The target is the DUF5640 domain-containing protein from Hymenobacter, shown here as a sequence that may cover only one domain of it.

Target sequence: MRFYTTLLLSAFLLILSSCKEDTVAPTTLFGRQWYNTFTPDEKDFFTFRTTSQTIGWRYDAFRMEADGNFIEYGLGPTDAGEERPGTWTETGKYTYQIKFTDPQRQGYTLHVQGVDSETLKARRTY

Starting nanobody, numbered straight along the chain: QVQLQESGGGLVQAGGSLRLSCAASGSISSIEGMGWYRQAPGKEREFVAGIYSDGRTKYADSVKGRFTISRDNDTVYLQMNSLKPEDTAVYYCAALIELPGSTKQQGLYWGQGTQVTVSS

Backbone model:
């Protein structure tokens, strides 16, 4: 009668203590691909969109997953599409450290602003 | 602080030719490439041709063999031959400019556009 209720409350407390769901990253940031428009502002934040608008000459996109996975998309040495997998970790409010699976590829800090369902602004610092 | 000035657009009959020019001025010390995009009414802006600082060129499939891009200092040219009504669009000059303090970040900067109209 009371035994199951007590155990369920204890299990809930253990689950809540994981704190993974308390991260600050906006949910609209995850699960979608963000295409660089190559349009910087005065602070060097680039506008990204969820739809590819100007691909031809340059290509840059990224995808973040809530589980910590990160993929960058770009052009390789032969101008063919290239996927660059890695991970992200939160280092500040809307600020993420990117590390690539390839250890020879330099990581960076990703600074994110103004996220909505169709656009965001982001800046990379090395 | 970068300004792009297009010229050479106009009205031409199908099969004709036009030459577009784009001069870059202002704070242009780090131009890494220049090129052309176009936008027809009701369509998205699309890449036409580009030339990198190392001289390599790239063309959209729809213009290959008909258009030629070239560059002289901070001026880029697009020679458009065998024009078709489908080439009717506003043509935008674009410059790839390296942002200060970064070796991996480049922005696209746009001209005001020049109208090309190809009539049958």
């Amino acid at each position: 009668m009371r035994f199951y209720t007590t155990l369920l409350l204890s299990a809930f407390l253990l689950i809540l203590s994981s704190c993974k769901e308390d991260t600050v990253a906006p949910t609209t940031l995850f699960g979608r691909q963000w295409y660089n428009t190559f349009t910087p502002d005065e602070k060097d934040f680039f506008t990204f969109r969820t739809t590819s608008q100007t691909i031809g000459w340059r290509y840059d996109a990224f995808r973040m997953e809530a589980d910590g996975n990160f993929i960058e998309y770009g052009l390789g040495p032969t101008d063919a599409g290239e996927e660059r997998p890695g991970t992200w970790t939160e280092t500040g409010k809307y600020t993420y450290q990117i590390k690539f699976t390839d250890p020879q590829r330099q990581g960076y800090t990703l600074h994110v602003q103004g996220v909505d369902s169709e656009t965001l602004k982001a800046r990379r610092t090395y | 602080q970068v300004q792009l000035q297009e010229s050479g657009g106009g009205l031409v009959q199908a099969g004709g030719s036009l030459r577009l020019s784009c001069a870059a001025s202002g704070s242009i010390s780090s131009i890494e490439g220049m090129g052309w995009y176009r936008q027809a009414p009701g369509k998205e802006r699309e890449f036409v041709a580009g030339i990198y600082s190392d001289g390599r060129t790239k063309y959209a499939d729809s213009v290959k063999g008909r258009f030629t891009i070239s560059r002289d200092n901070d001026t880029v040219y697009l020679q458009m031959n065998s024009l078709k009504p489908e080439d009717t669009a506003v043509y935008y000059c674009a410059a790839l400019i390296e942002l200060p303090g970064s070796t991996k970040q480049q922005g696209l900067y746009w001209g005001q556009g020049t109208q090309v109209t190809v009539s049958s």

Every structure and every outcome below is computed, and no laboratory affinity measurement stands behind any of them.

### Tyr52→Glu / Gln106→Phe

What happens when an aromatic ring gives way to an acid in CDR2, while a polar side chain in CDR3 becomes aromatic? In the starting design, the binder's Tyr52 lies against the target's Trp57, and its Gln106 hydrogen-bonds to the target's Arg58.

Predicted binding is improved, and this variant becomes the baseline. Glu52 now hydrogen-bonds to Trp57 and forms a salt bridge with Arg58, while Phe106 only grazes the target's Phe38 and Phe46. The likeliest help is the pairing of opposite charges at Arg58, though the two edits are not separated.

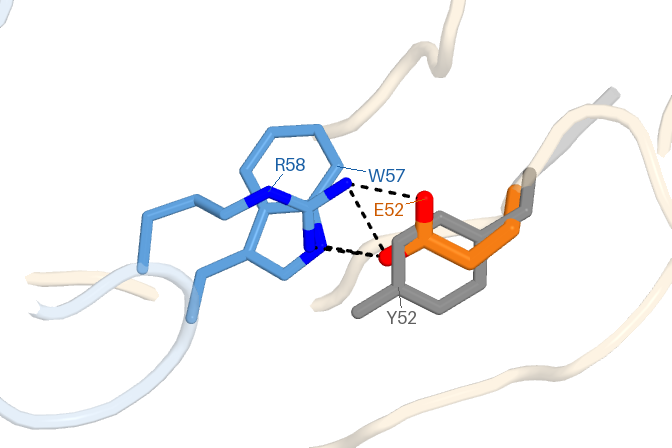
Close-up of the binder's Tyr52→Glu near the target's Trp57 and Arg58, with the old side chain in gray, the new one in orange and the target's residues in blue. These views use one predicted model apiece and draw its polar contacts as dashes; a bond that most other predictions lack is treated as absent in the text.

### Gln105→Trp / Leu108→Ile

Can CDR3 take a much larger side chain at 105, alongside a subtle reshaping at 108? In the baseline, Gln105 rests on the target's Phe46. Leu108 touches Phe38 and Trp57, and its backbone hydrogen-bonds to the backbone of Phe38.

Predicted binding is sharply reduced, so the baseline stands. Trp105 still meets Phe46 and also reaches the target's Asp60 and Arg124, while Ile108 keeps its backbone bond and contacts Phe38 and Ile55. The contacts alone don't explain the drop; tryptophan's bulk may be hard to accommodate here.

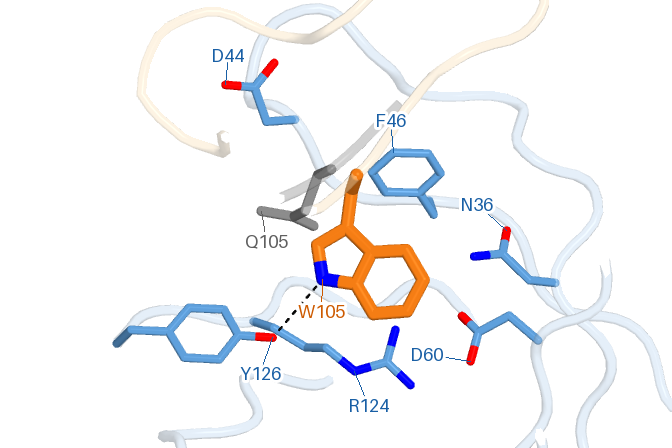
Close-up of the binder's Gln105→Trp, with the target's Phe46, Asp60, Arg124 and neighboring residues.

### Met34→Glu / Gly50→Glu

Would more acid near the target's Trp57 be welcome? Met34 in CDR1 and Gly50 in CDR2 both sit at the edge of contact with that tryptophan.

The pair is expected to hurt, and the baseline is kept. Glu50 does gain something: it rests on Trp57 and its side chain hydrogen-bonds to that residue's backbone. Glu34 still makes only marginal contact, and the binder's Lys58 loses its bond to the backbone of the target's Gly56. One possible cost is placing a charge where methionine was oily.

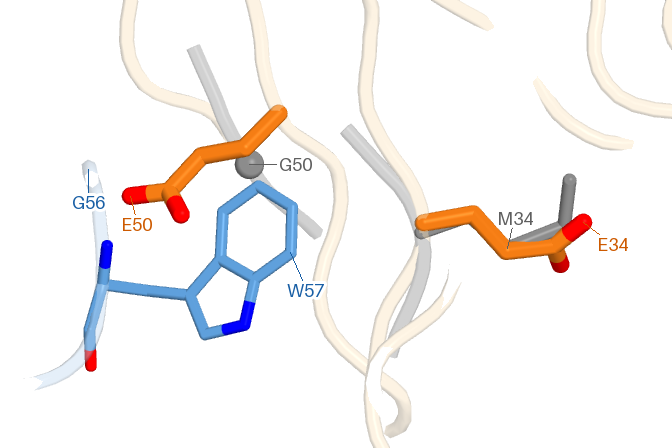
Close-up of the binder's Gly50→Glu and Met34→Glu beside the target's Gly56 and Trp57.

### Leu96→Pro / Tyr109→Ser

How much does CDR3 depend on a leucine near its start and a tyrosine near its end? Leu96 packs against the target's Trp57 and Arg58, while Tyr109 lightly touches Pro40.

Predicted binding falls steeply, and the baseline does not change. The model finds no dependable placement for this variant, so its new contacts can't be read. Both edits shrink an oily or aromatic surface, which may contribute, but nothing here tells which one matters more.

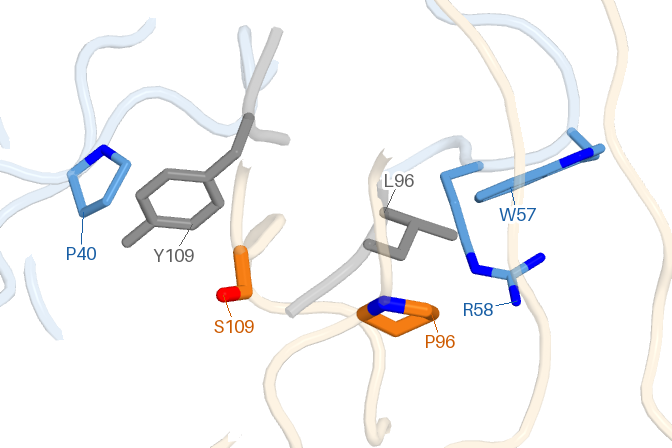
Close-up of the binder's Leu96→Pro and Tyr109→Ser, with the target's Pro40, Trp57 and Arg58.

### Phe106→Asp / Tyr109→Asn

Does the far end of CDR3 tolerate polar side chains in place of aromatic ones? Phe106 brushes the target's Phe38 and Phe46, and Tyr109 has its slight contact with Pro40.

The modelled interface deteriorates badly, leaving the baseline in place. Again the prediction offers no trustworthy pose. An aspartate facing the target's aromatic residues is a plausible liability, since a charge gains little from such neighbors, but the loss of Tyr109 could be just as important.

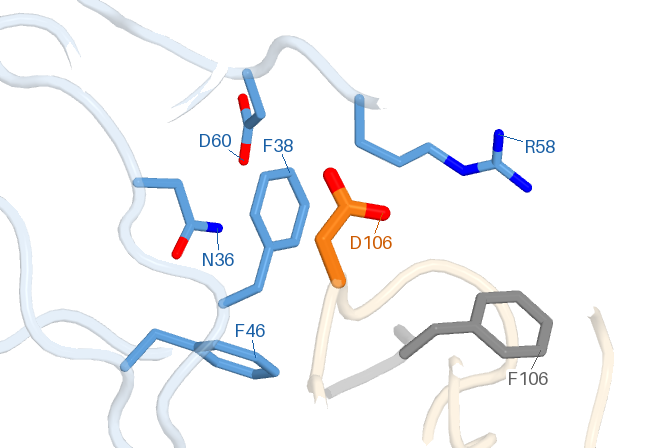
Close-up of the binder's Phe106→Asp, laid onto the earlier design's pose, with the target's Phe38, Phe46 and nearby residues.

### Glu52→Arg / Glu98→Lys

What if the charge at 52 is reversed? The baseline's Glu52 hydrogen-bonds to the target's Trp57 and pairs with Arg58. Glu98, in CDR3, has no lasting contact with the target, and here it becomes lysine.

Predicted binding is reduced, and Glu52 and Glu98 both stay. Arg52 finds a different partner, a salt bridge with the target's Asp79, and lies against Trp57. Lys98 still touches nothing steadily. The likely cost is at Arg58, which loses its acidic partner at 52 and gains a like-charged neighbor.

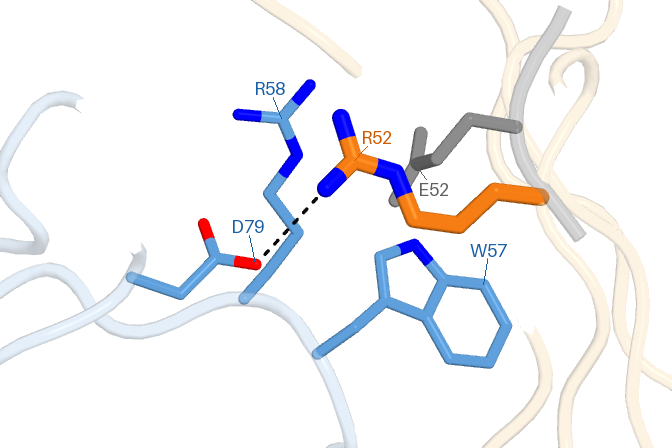
Close-up of the binder's Glu52→Arg, with the target's Trp57, Arg58 and Asp79.

### Gly33→Ile / Phe106→Tyr

Can CDR1 gain grip from an oily side chain at 33, with a hydroxyl added to the ring at 106? Gly33 scarcely meets the target's Trp57, and Phe106 skims Phe38 and Phe46.

This variant is expected to hurt, so neither edit is carried forward. Ile33 does settle against Trp57 and Arg58, and Tyr106 behaves much like the phenylalanine. Elsewhere, though, Lys58 gives up its bond to the backbone of the target's Gly56, and the binder's Glu52 ends up near the target's Asp79. Repulsion between those two acids may be part of the price.

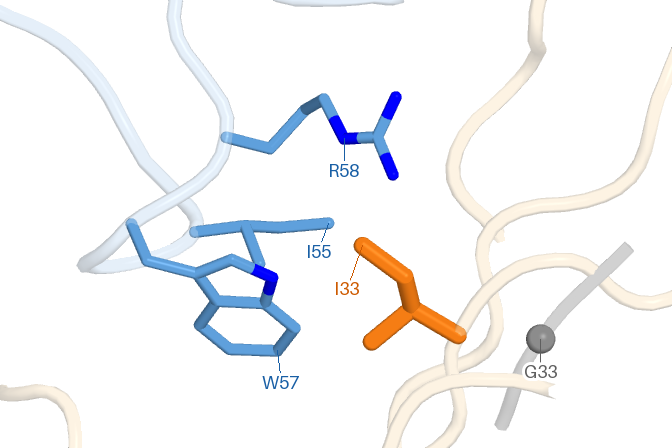
Close-up of the binder's Gly33→Ile, with the target's Ile55, Trp57 and Arg58.

### Gly33→Glu / Gly35→Glu

If one acid suits the target's Arg58, do two more help? Both CDR1 glycines lie at the margin of contact with the target's Trp57.

Predicted binding is greatly reduced, and the glycines remain in the baseline. No pose emerges that can be relied on. A reasonable inference is that too much negative charge gathers in one place, because the binder already carries Glu32 and Glu52 in this region.

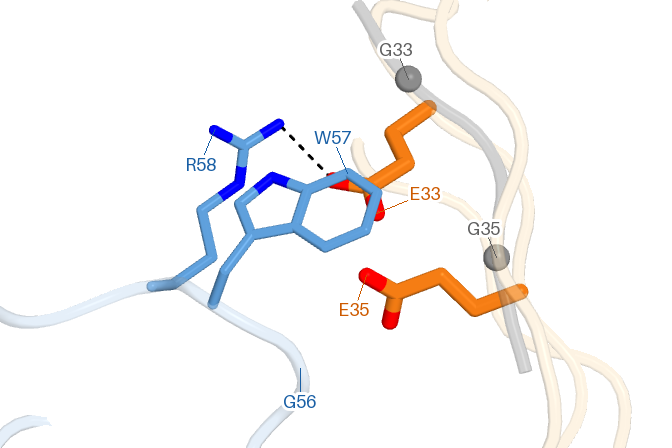
Close-up of the binder's Gly33→Glu and Gly35→Glu, with the target's Gly56, Trp57 and Arg58.

### Leu99→Lys / Gln105→His

Could a lysine at 99 exploit the target's Asp44? Leu99 packs against Pro40, Asp44 and Phe46 in the baseline, and Gln105 rests on Phe46.

The modelled interface deteriorates sharply, so the baseline holds. Lys99 settles on no stable contact at all, with Asp44 or anything else. His105 keeps its place on Phe46, and its side chain hydrogen-bonds to the backbone of the target's Arg124. The lost oily contact at 99 is the more visible change, though the edits were made together.

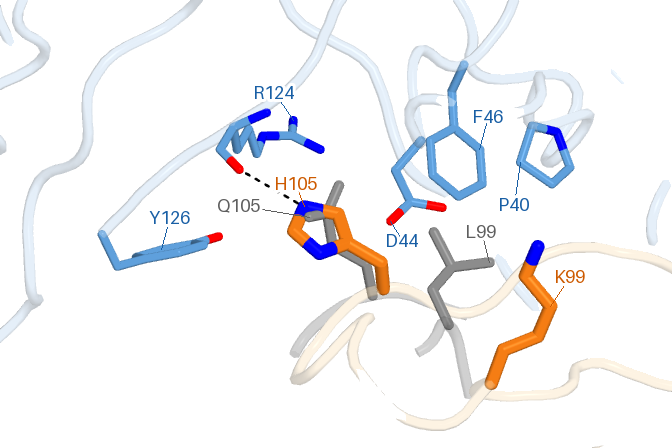
Close-up of the binder's Gln105→His and Leu99→Lys, with the target's Pro40, Asp44, Phe46, Arg124 and Tyr126.

### Lys58→Tyr / Gly107→Val

Is Lys58 needed for its charge, and does Gly107 have to be so small? The side chain of Lys58 hydrogen-bonds to the backbone of the target's Gly56 and lies along Trp57. Gly107 makes glancing contact with Phe38, Pro40 and Phe46.

Predicted binding is essentially unchanged, and the baseline is retained. Tyr58 keeps the contact with Trp57 but not the bond to Gly56, while Val107 packs on Pro40. In exchange, the binder's Leu99 comes away from Pro40. Gains and losses may roughly cancel.

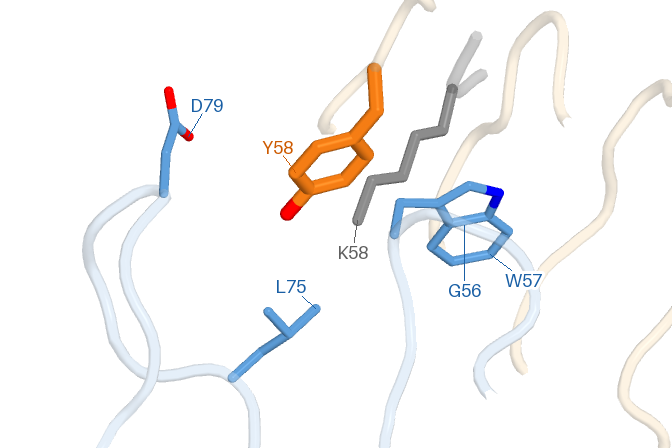
Close-up of the binder's Lys58→Tyr, with the target's Gly56, Trp57, Leu75 and Asp79.

### Ala95→Val / Leu108→Ile

What can a little extra bulk do at a CDR3 position that doesn't meet the target, when paired with isoleucine at 108? Ala95 has no steady target contact. Leu108 packs on the target's Phe38 and Trp57 and shares a backbone-to-backbone hydrogen bond with Phe38.

Predicted binding is improved, and both edits enter the baseline. Val95 still doesn't touch the target, and Ile108 keeps its backbone bond and its contact with Phe38 while letting go of Trp57. The contacts don't account for the gain; an effect within the binder itself is possible but not shown.

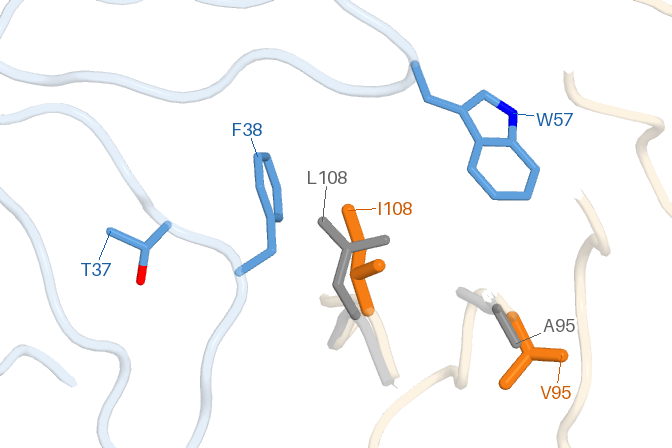
Close-up of the binder's Leu108→Ile and Ala95→Val, with the target's Thr37, Phe38 and Trp57.

### Gly33→Ser / Gly35→Phe

How does CDR1 respond to a small polar group at 33 and a large aromatic one at 35? In the baseline, both glycines only skirt the target's Trp57.

The modelled interface improves, and the pair is carried forward. Ser33 hydrogen-bonds to the target's Arg58, and Phe35 packs against Ile55, Gly56 and Trp57. The whole pose shifts: the binder's Glu32 now forms a salt bridge with Arg58, while Leu96 leaves Trp57. Phe35's broad oily contact probably helps, but the edits and the shift can't be untangled.

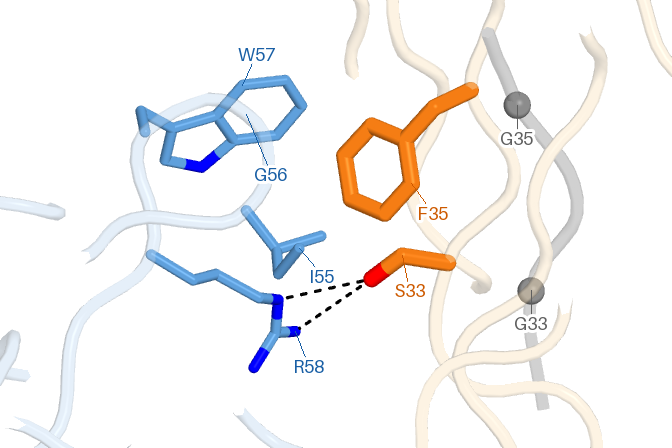
Close-up of the binder's Gly35→Phe and Gly33→Ser, with the target's Ile55, Gly56, Trp57 and Arg58.

### Ser33→Gly / Gln105→Trp

Does tryptophan at 105 fare differently in the shifted pose, with 33 back to glycine? Ser33 hydrogen-bonds to the target's Arg58. Gln105 packs on Phe46 and Arg124, and its side chain bonds to the backbone of Arg124.

Predicted binding is strongly reduced, and the baseline keeps Ser33 and Gln105. Gly33 loses its target contact. Trp105 reaches Phe46, Asp60 and Arg124 and hydrogen-bonds to the target's Tyr126, yet the binder's Phe47 and Glu52 both lose contacts with Trp57. The large ring may gain locally at its neighbors' expense.

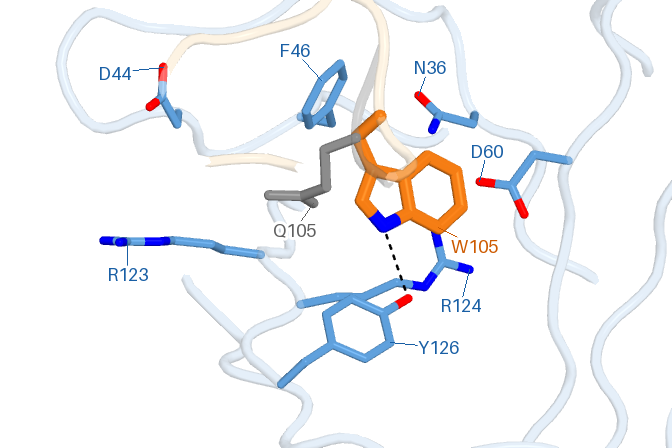
Close-up of the binder's Gln105→Trp, with the target's Phe46, Asp60, Arg124, Tyr126 and nearby residues.

### Phe35→Gly / Gln105→Trp

And if Phe35 is the residue removed beside that same tryptophan? Phe35 packs on the target's Ile55, Gly56 and Trp57, while Gln105 has its contacts with Phe46 and Arg124.

The variant is expected to hurt badly, so the baseline is untouched. The model gives no placement worth interpreting. Losing Phe35's aromatic surface is a likely contributor, but Trp105 is present too, and the blame can't be divided.

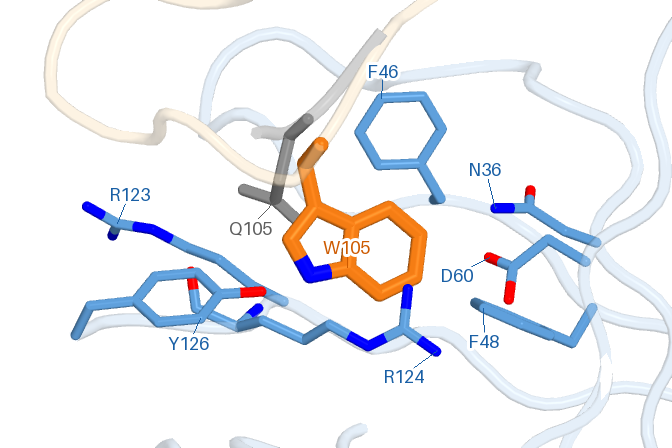
Close-up of the binder's Gln105→Trp in the variant that also carries Phe35→Gly, with the target's Phe46, Phe48, Asp60, Arg124 and nearby residues.

### Phe106→Ser / Gly107→Leu

Can oily contact be moved one position along CDR3, from 106 to 107? Phe106 has its light touch on the target's Phe38 and Phe46, and Gly107 sits just within reach of Phe38, Pro40 and Phe46.

Predicted binding is reduced, and the baseline stays put. Leu107 does pack on Pro40 and Phe46, and Ser106 still skims the same two phenylalanines. But the binder's Leu99 loses Pro40, and its Ser102 loses a hydrogen bond to the target's Asp44. Leucine's size may be crowding its neighbors.

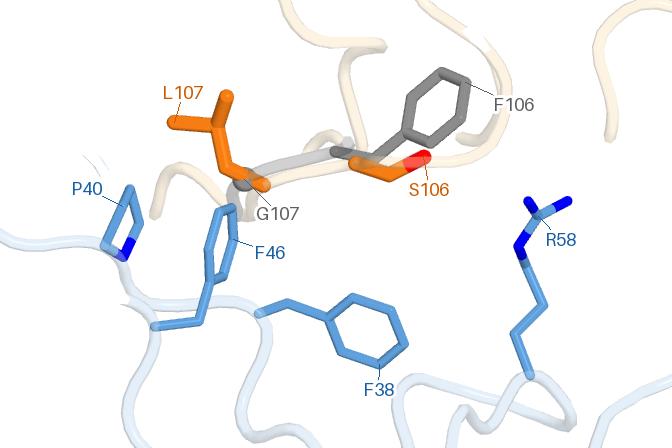
Close-up of the binder's Gly107→Leu and Phe106→Ser, with the target's Phe38, Pro40, Phe46 and Arg58.

### Glu32→Ile / Arg56→Asn

How much rests on the charged residues of CDR1 and CDR2? Glu32 packs on the target's Arg58 and forms a salt bridge with it, and Arg56 forms another with Asp79.

Predicted binding drops heavily, and both charges remain in the baseline. The prediction yields no pose firm enough to describe. Neither isoleucine nor asparagine carries a charge, so the probable reason is the loss of both salt bridges, in unknown proportion.

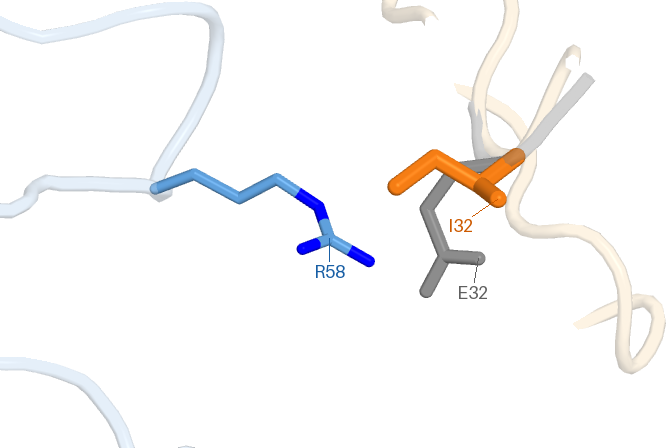
Close-up of the binder's Glu32→Ile, laid onto the earlier design's pose, with the target's Arg58.

### Gly107→Ala / Tyr109→Pro

Is a minimal enlargement at 107 acceptable when 109 becomes proline? Gly107 makes its faint contacts with the target's Phe38, Pro40 and Phe46, and Tyr109 touches Pro40 just as lightly.

The modelled interface deteriorates severely, and neither edit is kept. No reliable arrangement comes out of the model. Proline is rigid and lacks tyrosine's aromatic ring, so Tyr109→Pro is the more suspect edit, though the pair leaves that unproven.

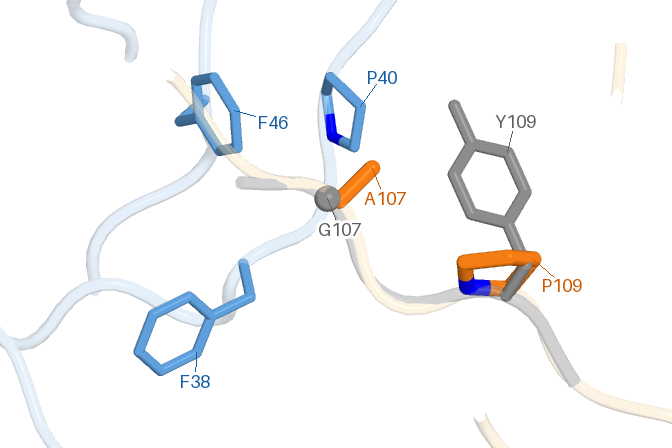
Close-up of the binder's Gly107→Ala and Tyr109→Pro, laid onto the earlier design's pose, with the target's Phe38, Pro40 and Phe46.

### The overall best

The best design is the baseline that came out of Gly33→Ser / Gly35→Phe. It also carries Tyr52→Glu, Gln106→Phe, Ala95→Val and Leu108→Ile, and its predicted binding is far better than the starting nanobody's.

Final sequence: QVQLQESGGGLVQAGGSLRLSCAASGSISSIESMFWYRQAPGKEREFVAGIESDGRTKYADSVKGRFTISRDNDTVYLQMNSLKPEDTAVYYCAVLIELPGSTKQFGIYWGQGTQVTVSS

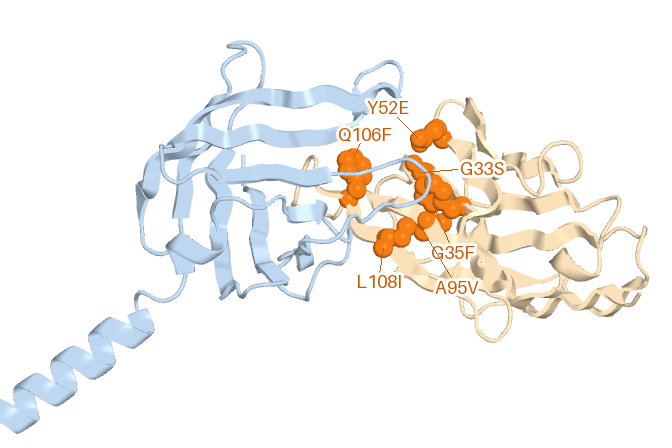
The whole final complex, with the target in pale blue, the binder in pale orange and the side chains that differ from the start as orange spheres.

### What this target wants from a binder

The predictions favor matching charge to charge. The target's Arg58 calls for acids, supplied by the binder's Glu32 and Glu52, with Ser33 adding a hydrogen bond. Its Asp79 calls for bases, supplied by Arg56 and Lys58. Lys58 looks the more replaceable, since tyrosine there, paired with Gly107→Val, left the prediction level. More acid is not better: glutamates at 33 and 35 together, or at 34 and 50 together, were disfavored.

Around the target's Trp57, oily and aromatic surface is favored, chiefly from Phe35 and Phe47. Further along, Leu99 suits the patch formed by Pro40, Asp44 and Phe46, and lysine looks like a poor substitute. Leu96 is best left alone, and Ile108 holds the backbone bond to Phe38.

At 105, glutamine is favored. Tryptophan came with a large predicted loss in every pairing, despite its many neighbors, which makes it the clearest side chain to avoid. Histidine was seen only beside Leu99→Lys, so it remains unresolved. Tyr109 also seems worth keeping: serine, asparagine and proline each accompanied a collapse, though never alone. Phe106 touches little, yet no pairing that replaced it did better. Gly107 is safest small, although valine may be tolerated.

The broader lesson is that a new contact is not automatically a gain. Several variants picked up contacts where they were edited and were still predicted to bind less well, often while neighboring residues lost theirs.